# Minibinder design against a DUF3489 domain-containing protein

The target was a protein from Rhodobacterales that contains DUF3489, a domain of unknown function.

Target sequence: MIIDPKSKTKVQASKPTGQKLTRQQQLAKLLCRKSGASVAQIQKAFGWQPHTARAAISMLRKGGMAIERTDTGKGPVYGAASEG

The starting design was a helical minibinder of 94 residues: SFADSLRRLIKRMLSQLGLSRETQEAAIDLILDAFMSVIEESSSSSSSSDITVKDVMQIFEFVGVPSPSERSKYRSVAERIVREYRRLLKEYSS

Predicted starting complex, target first:
């Protein structure tokens, strides 16, 4: 088992403090966008089925994230009410 | 209830992974929510969507597990969850 010494290479962000987001953080960030995200957009972004996308939104809400649903002509759009 | 039985099944399967209590509870809640959402969608449309092994693996990734070296172990657990879920569903519907 060979571990590189603590040499300063220009490698960065492999285990970032804020650059590599967990999936939860990625979804939260997507919902914080001005346009929010529809279930379909969430599905495309993560490769999920609709039920997974809705469950993930529900989990963020249960975890304390203020998430608002806006009905549009293209279906419901979820956005963070980031007044929080 | 069916939801309680399903939650216990998921909890049993996940307990084999040595997850922190926090991560285990998040995964249980999310998997259960996905199952219940599938049931609700199936009742309102003629297509029967189903939970797949890929869905459960994506849920694991959502809660921040597994590391790449542990992915095979988690896939084995996901396969068992889906198999037991389908068995429970058949018993419920008969």

The site was mostly helical. It included target residues R23, Q24 and L27, a loop running from G47 to Q49, and a helix bearing H51, T52, R54, A55, A56, S58, M59 and K62. The binder met this surface mainly with its second and third helices.

All structures were predicted, and every binding outcome was computed from them rather than measured. Each variant was made from the running best and compared with it.

## L30→F

In the L30→F variant, the predicted interaction with the target was strengthened. Leucine, on binder helix 2, had rested against target A55 and M59. Phenylalanine kept both and also reached T52 and A56. Small side chains such as alanine leave room on a helix surface, and the broad ring probably filled it better. Elsewhere, binder D55 lost its hydrogen bond to target Q49, and binder F62 lost contact with M59. The variant became the running best.

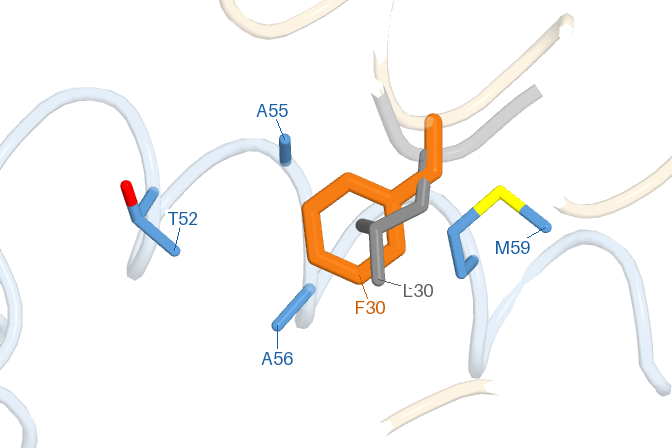
L30→F beside target T52, A55, A56 and M59, with the old side chain in gray, the new one in orange and target residues in blue. The close-ups each come from a single predicted structure, whose polar contacts are dashed; the text follows the consensus of the predictions, so the two can differ.

## S37→D

S37→D improved modelled binding over the running best. Serine, on helix 2, had lain against target H51 and hydrogen-bonded to R54. Aspartate stayed against H51, packed on R54 and formed a salt bridge with it. Pairing the positive arginine with a full negative charge was the likely benefit. The backbone of binder F62 also gained a hydrogen bond to target Q24. The mutation was carried forward.

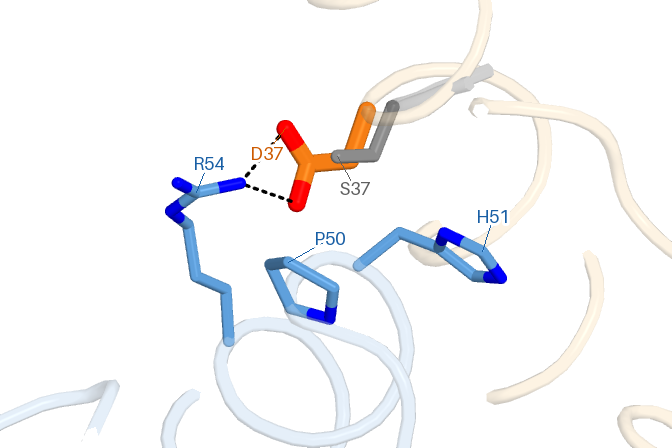
S37→D with target P50, H51 and R54.

## S5→A

Our calculations indicated that S5→A was neutral toward complex formation. Neither residue at this helix 1 position made a lasting contact with the target. The hydrogen bond between binder F62 and target Q24 disappeared, apparently at little cost. Serine was retained.

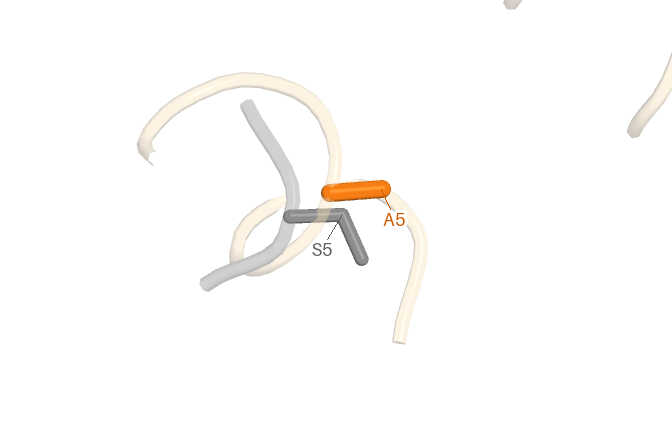
S5→A, with no target residue close enough to be drawn.

## I59→L

When the binder took on I59→L, its predicted engagement with the target was impaired. Both isomers only grazed target T52 from helix 3, but neighboring contacts shifted. Binder F30 lost T52 and binder D29 lost target M59, while binder F62 regained M59. Leucine branches farther from the backbone than isoleucine, and its shape may have disturbed the seating of helix 2. The mutation was dropped.

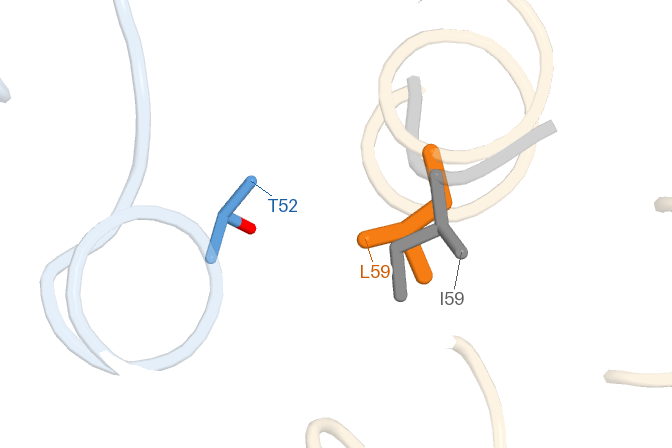
I59→L near target T52.

## D33→I and E41→T

With D33→I and E41→T, both on helix 2, computed binding improved. D33 had packed on target A55, hydrogen-bonded to S58 and formed a salt bridge with K62. Isoleucine made only packing contacts, with A55 and S58, while binder D29 took over the pairing with K62. E41 had formed a salt bridge with target R54, which threonine scarcely reached. The hydrogen bond from binder F62 to target Q24 was also lost.

Giving up these salt bridges may have been affordable because binder D29 and D37 could pair with the same basic residues, leaving position 33 free for a nonpolar side chain. Neither mutation was tested alone, so the gain belonged to the pair, and both were kept.

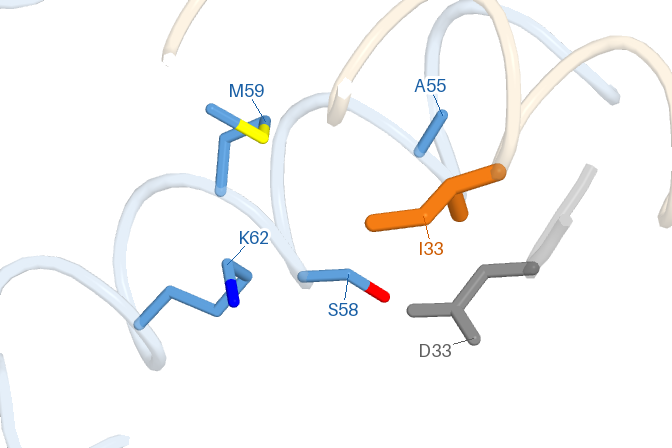
D33→I with target A55, S58, M59 and K62.

## D37→S, Q58→M and F62→Y

The variant combining D37→S, Q58→M and F62→Y was predicted to bind far less strongly than the running best. It had no reliable placement on the target, so its new contacts could not be read.

Beforehand, D37 had paired with target R54. On helix 3, Q58 had packed on W48 and hydrogen-bonded to the backbone of G47, while F62 had nestled among R23, Q24, L27, W48 and A56. Serine removed a charge, methionine could not donate the hydrogen bond, and tyrosine added a hydroxyl at a crowded spot. Any of these could have contributed, and none was kept.

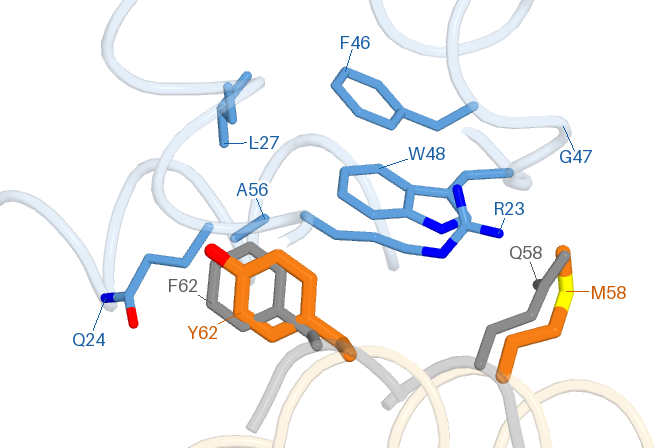
F62→Y and Q58→M with target R23, Q24, L27, F46, G47, W48 and A56.

## V65→P

In the V65→P variant, the modelled interaction was strengthened. Neither valine nor proline had a stable target contact from this loop after helix 3, although the nearby backbone of F62 recovered its hydrogen bond to target Q24. Proline restricts backbone motion and may have steadied the end of the helix, but the contacts offered no firm explanation. This variant became the running best.

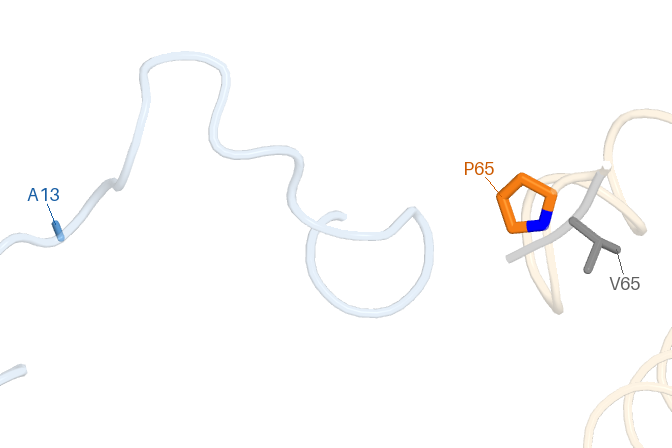
V65→P with target A13.

## E22→R

E22→R left predicted binding level with the running best. This helix 2 position lay outside the interface before and after, which probably explained why even a charge reversal went unnoticed. Glutamate stayed.

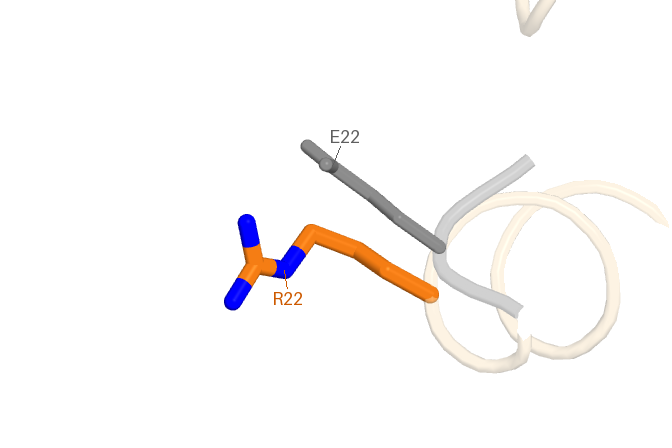
E22→R, with no target residue within drawing range.

## M13→E

The calculations indicated that M13→E neither favored nor disfavored complex formation. The mutation put a charge in place of a nonpolar side chain on helix 1, where neither residue engaged the target. It was not adopted.

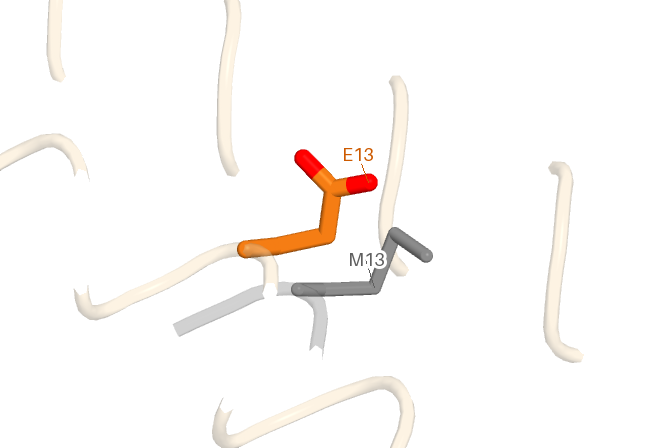
M13→E, with no target residue near enough to appear.

## S49→V

When the binder carried S49→V, its expected engagement with the target was preserved. Serine, in the loop between helices 2 and 3, had made no persistent contact. Valine brushed target H51, evidently too lightly to matter, and the running best was unchanged.

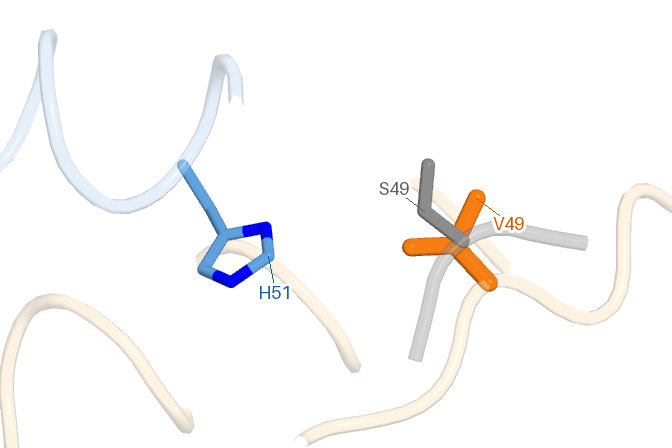
S49→V near target H51.

## D50→P

With D50→P, predicted binding held steady. In the same loop, aspartate and proline each made only a glancing contact with target H51. Neither the negative charge nor a stiffer backbone seemed important here, and D50 remained.

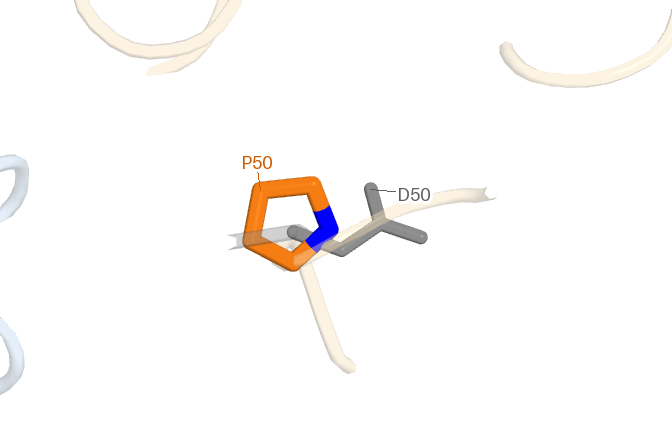
D50→P, with no target residue close enough to be shown.

## D55→N, Q58→R and V63→I

The variant bearing D55→N, Q58→R and V63→I, all on helix 3, was computed to bind far less strongly than the running best. Binder D55 had hydrogen-bonded to target H51, Q58 had engaged G47 and W48, and V63 had just reached Q24. The variant yielded no trustworthy complex from which to read replacements for these contacts.

Removing an acid and adding an arginine made the binder more positive, which may have suited this basic site poorly. The bulk of arginine could also have interfered. The individual effects could not be separated, and all three mutations were discarded.

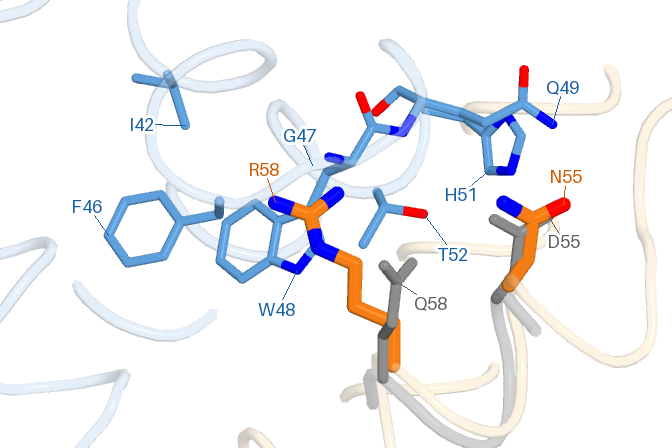
Q58→R and D55→N, with the variant laid onto the earlier design's pose, near target G47, W48, Q49, H51 and T52.

## A26→F

In the A26→F variant, the predicted interaction was weakened. Alanine, on helix 2, had been at the very edge of contact with target M59. Phenylalanine packed on both Q24 and M59, but binder F62 lost its contact with target A56. The added ring may have crowded F62 out of its best position, so that the new contacts cost more than they supplied. Alanine was kept.

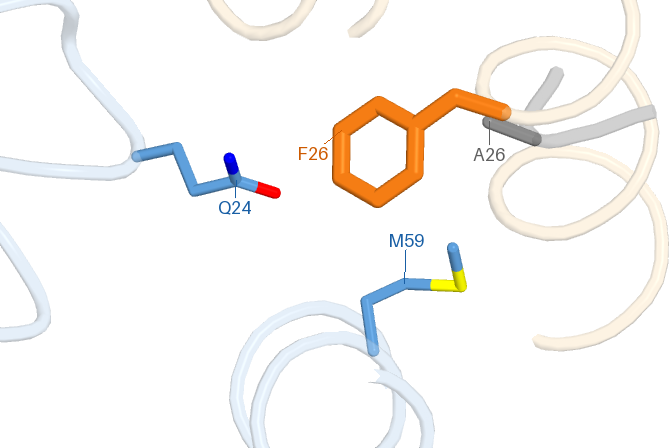
A26→F with target Q24 and M59.

## D29→L

D29→L kept modelled binding on a par with the running best. Aspartate, on helix 2, had packed on target M59 and K62 and formed a salt bridge with the lysine. Leucine retained the packing without the charge, and binder I33 gained contact with K62. Nonpolar contact with the long lysine side chain may have offset the lost salt bridge. D29 stayed in place.

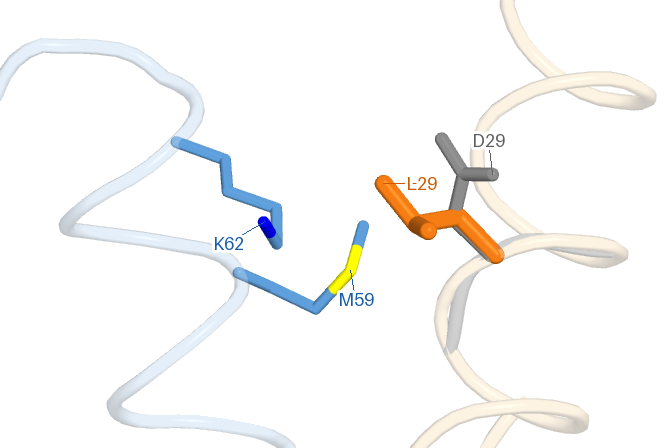
D29→L with target M59 and K62.

## D37→N

Our calculations indicated that D37→N disfavored complex formation. Asparagine still packed on target H51 and added a hydrogen bond to its backbone, but the salt bridge with R54 was gone. Because asparagine is close to aspartate in size, the result pointed to charge as the useful feature, in agreement with the earlier gain over serine. Aspartate was retained.

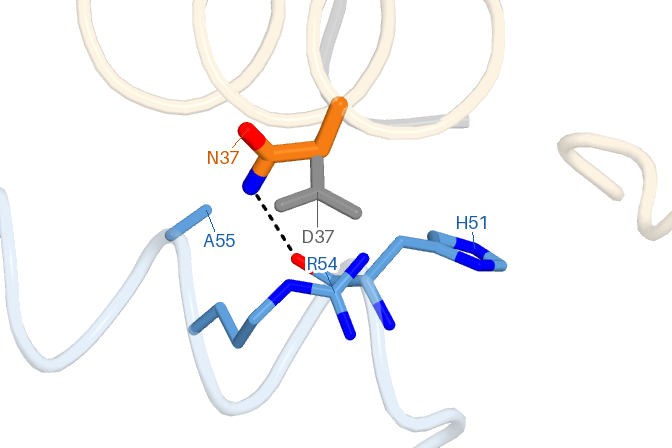
D37→N with target H51, R54 and A55.

## S48→P, Q58→D and I59→A

When the binder took on S48→P, Q58→D and I59→A, its predicted engagement was enhanced. Position 48, in a loop, and position 59, on helix 3, had no sustained target contact before or after. Aspartate at 58 kept glutamine's packing on target W48 but not its hydrogen bond to the G47 backbone, which binder K54 now supplied. Binder F62 additionally reached target L60.

Shorter side chains at 58 and 59 may have let helix 3 settle more closely, and the added negative charge may have suited the basic site. No mutation was isolated, and all three were carried forward.

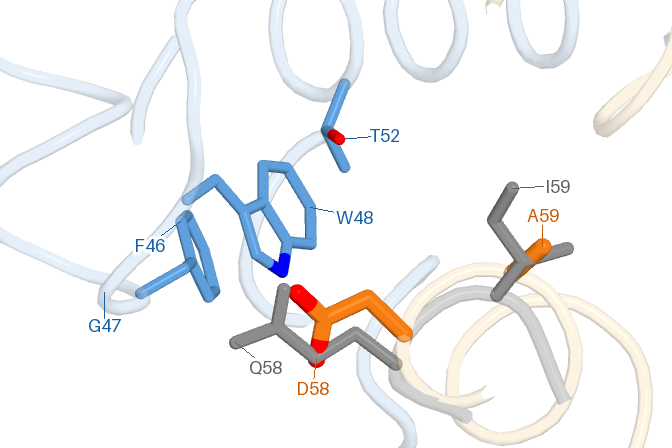
Q58→D and I59→A with target F46, G47, W48 and T52.

## F62→Y

With F62→Y alone, computed binding held steady. Tyrosine preserved the ring's packing on target R23, Q24, L27, W48, A56 and M59. It lost L60 and the backbone hydrogen bond to Q24, but gained a hydrogen bond to the backbone of A56, which may have compensated. This tolerance suggested that tyrosine was not the sole cause of the large predicted loss seen alongside D37→S and Q58→M, although the surrounding design had since changed. Phenylalanine stayed.

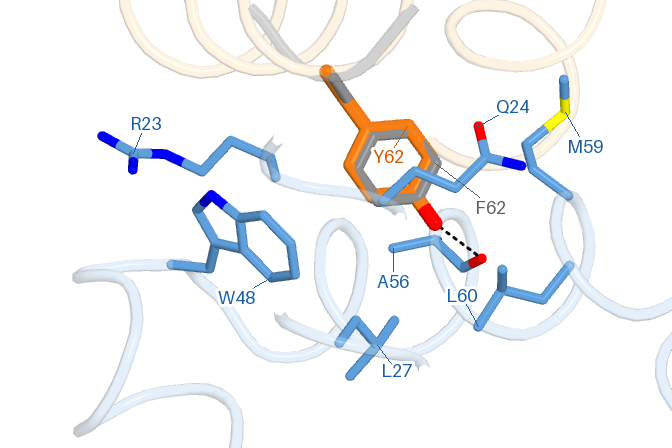
F62→Y with target R23, Q24, L27, W48, A56, M59 and L60.

## F30→Y

The F30→Y variant was predicted to bind less strongly than the running best. Tyrosine kept the contacts with target T52, A55, A56 and M59 and added a hydrogen bond to the T52 backbone, so no lost contact accounted for the result. Stripping water from the hydroxyl, or fitting it into a snug space, may have cost more than that bond returned. The mutation was not kept.

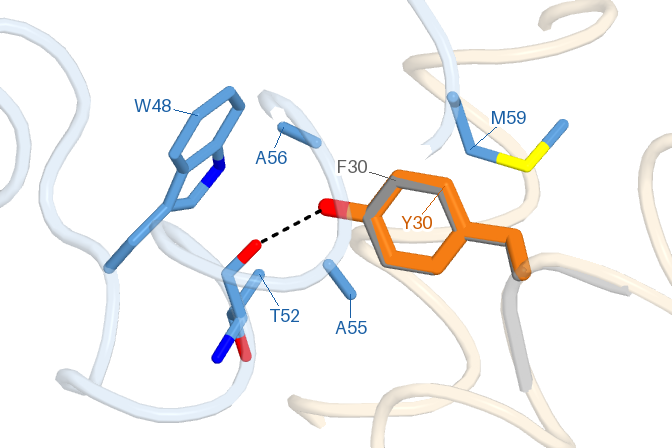
F30→Y with target W48, T52, A55, A56 and M59.

## The overall best design

The best design carried L30→F, D33→I, S37→D, E41→T, S48→P, Q58→D, I59→A and V65→P. It was predicted to bind far better than the starting design, and its interface was modelled with confidence.

Final sequence: SFADSLRRLIKRMLSQLGLSRETQEAAIDFILIAFMDVIETSSSSSSPSDITVKDVMDAFEFVGPPSPSERSKYRSVAERIVREYRRLLKEYSS

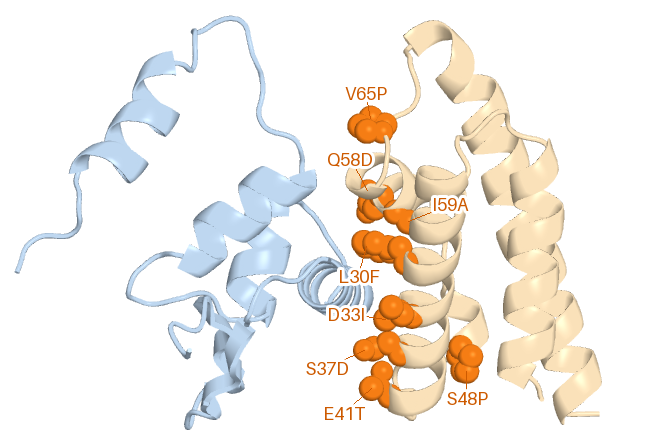
The whole final complex, with the target in pale blue, the binder in pale orange and side chains that differ from the start as orange spheres.

## What the predictions favored

The predictions favored an interface built around two aromatic binder residues. At position 30, phenylalanine covered target T52, A55, A56 and M59 and did better than leucine or tyrosine. At position 62, either phenylalanine or tyrosine suited the surface around target R23, Q24, L27 and W48.

The clearest charge preference was for aspartate at binder position 37, opposite target R54. Position 29, facing target M59 and K62, accepted aspartate or leucine. Binder I33 packed on target A55 and S58, V38 and D55 met H51, D58 lay against W48, and K54 bonded to the G47 backbone. Proline was favored at binder position 65, while I33, T41, P48, D58 and A59 were supported only in combination.

The predictions argued against a neutral residue at binder position 37, tyrosine at 30, a bulky ring at 26 and leucine at 59. The combinations that placed methionine or arginine at 58 while removing an interface aspartate fared worst. The substitutions tried at positions 5, 13, 22, 49 and 50, all peripheral to the site or away from it, offered no predicted gain.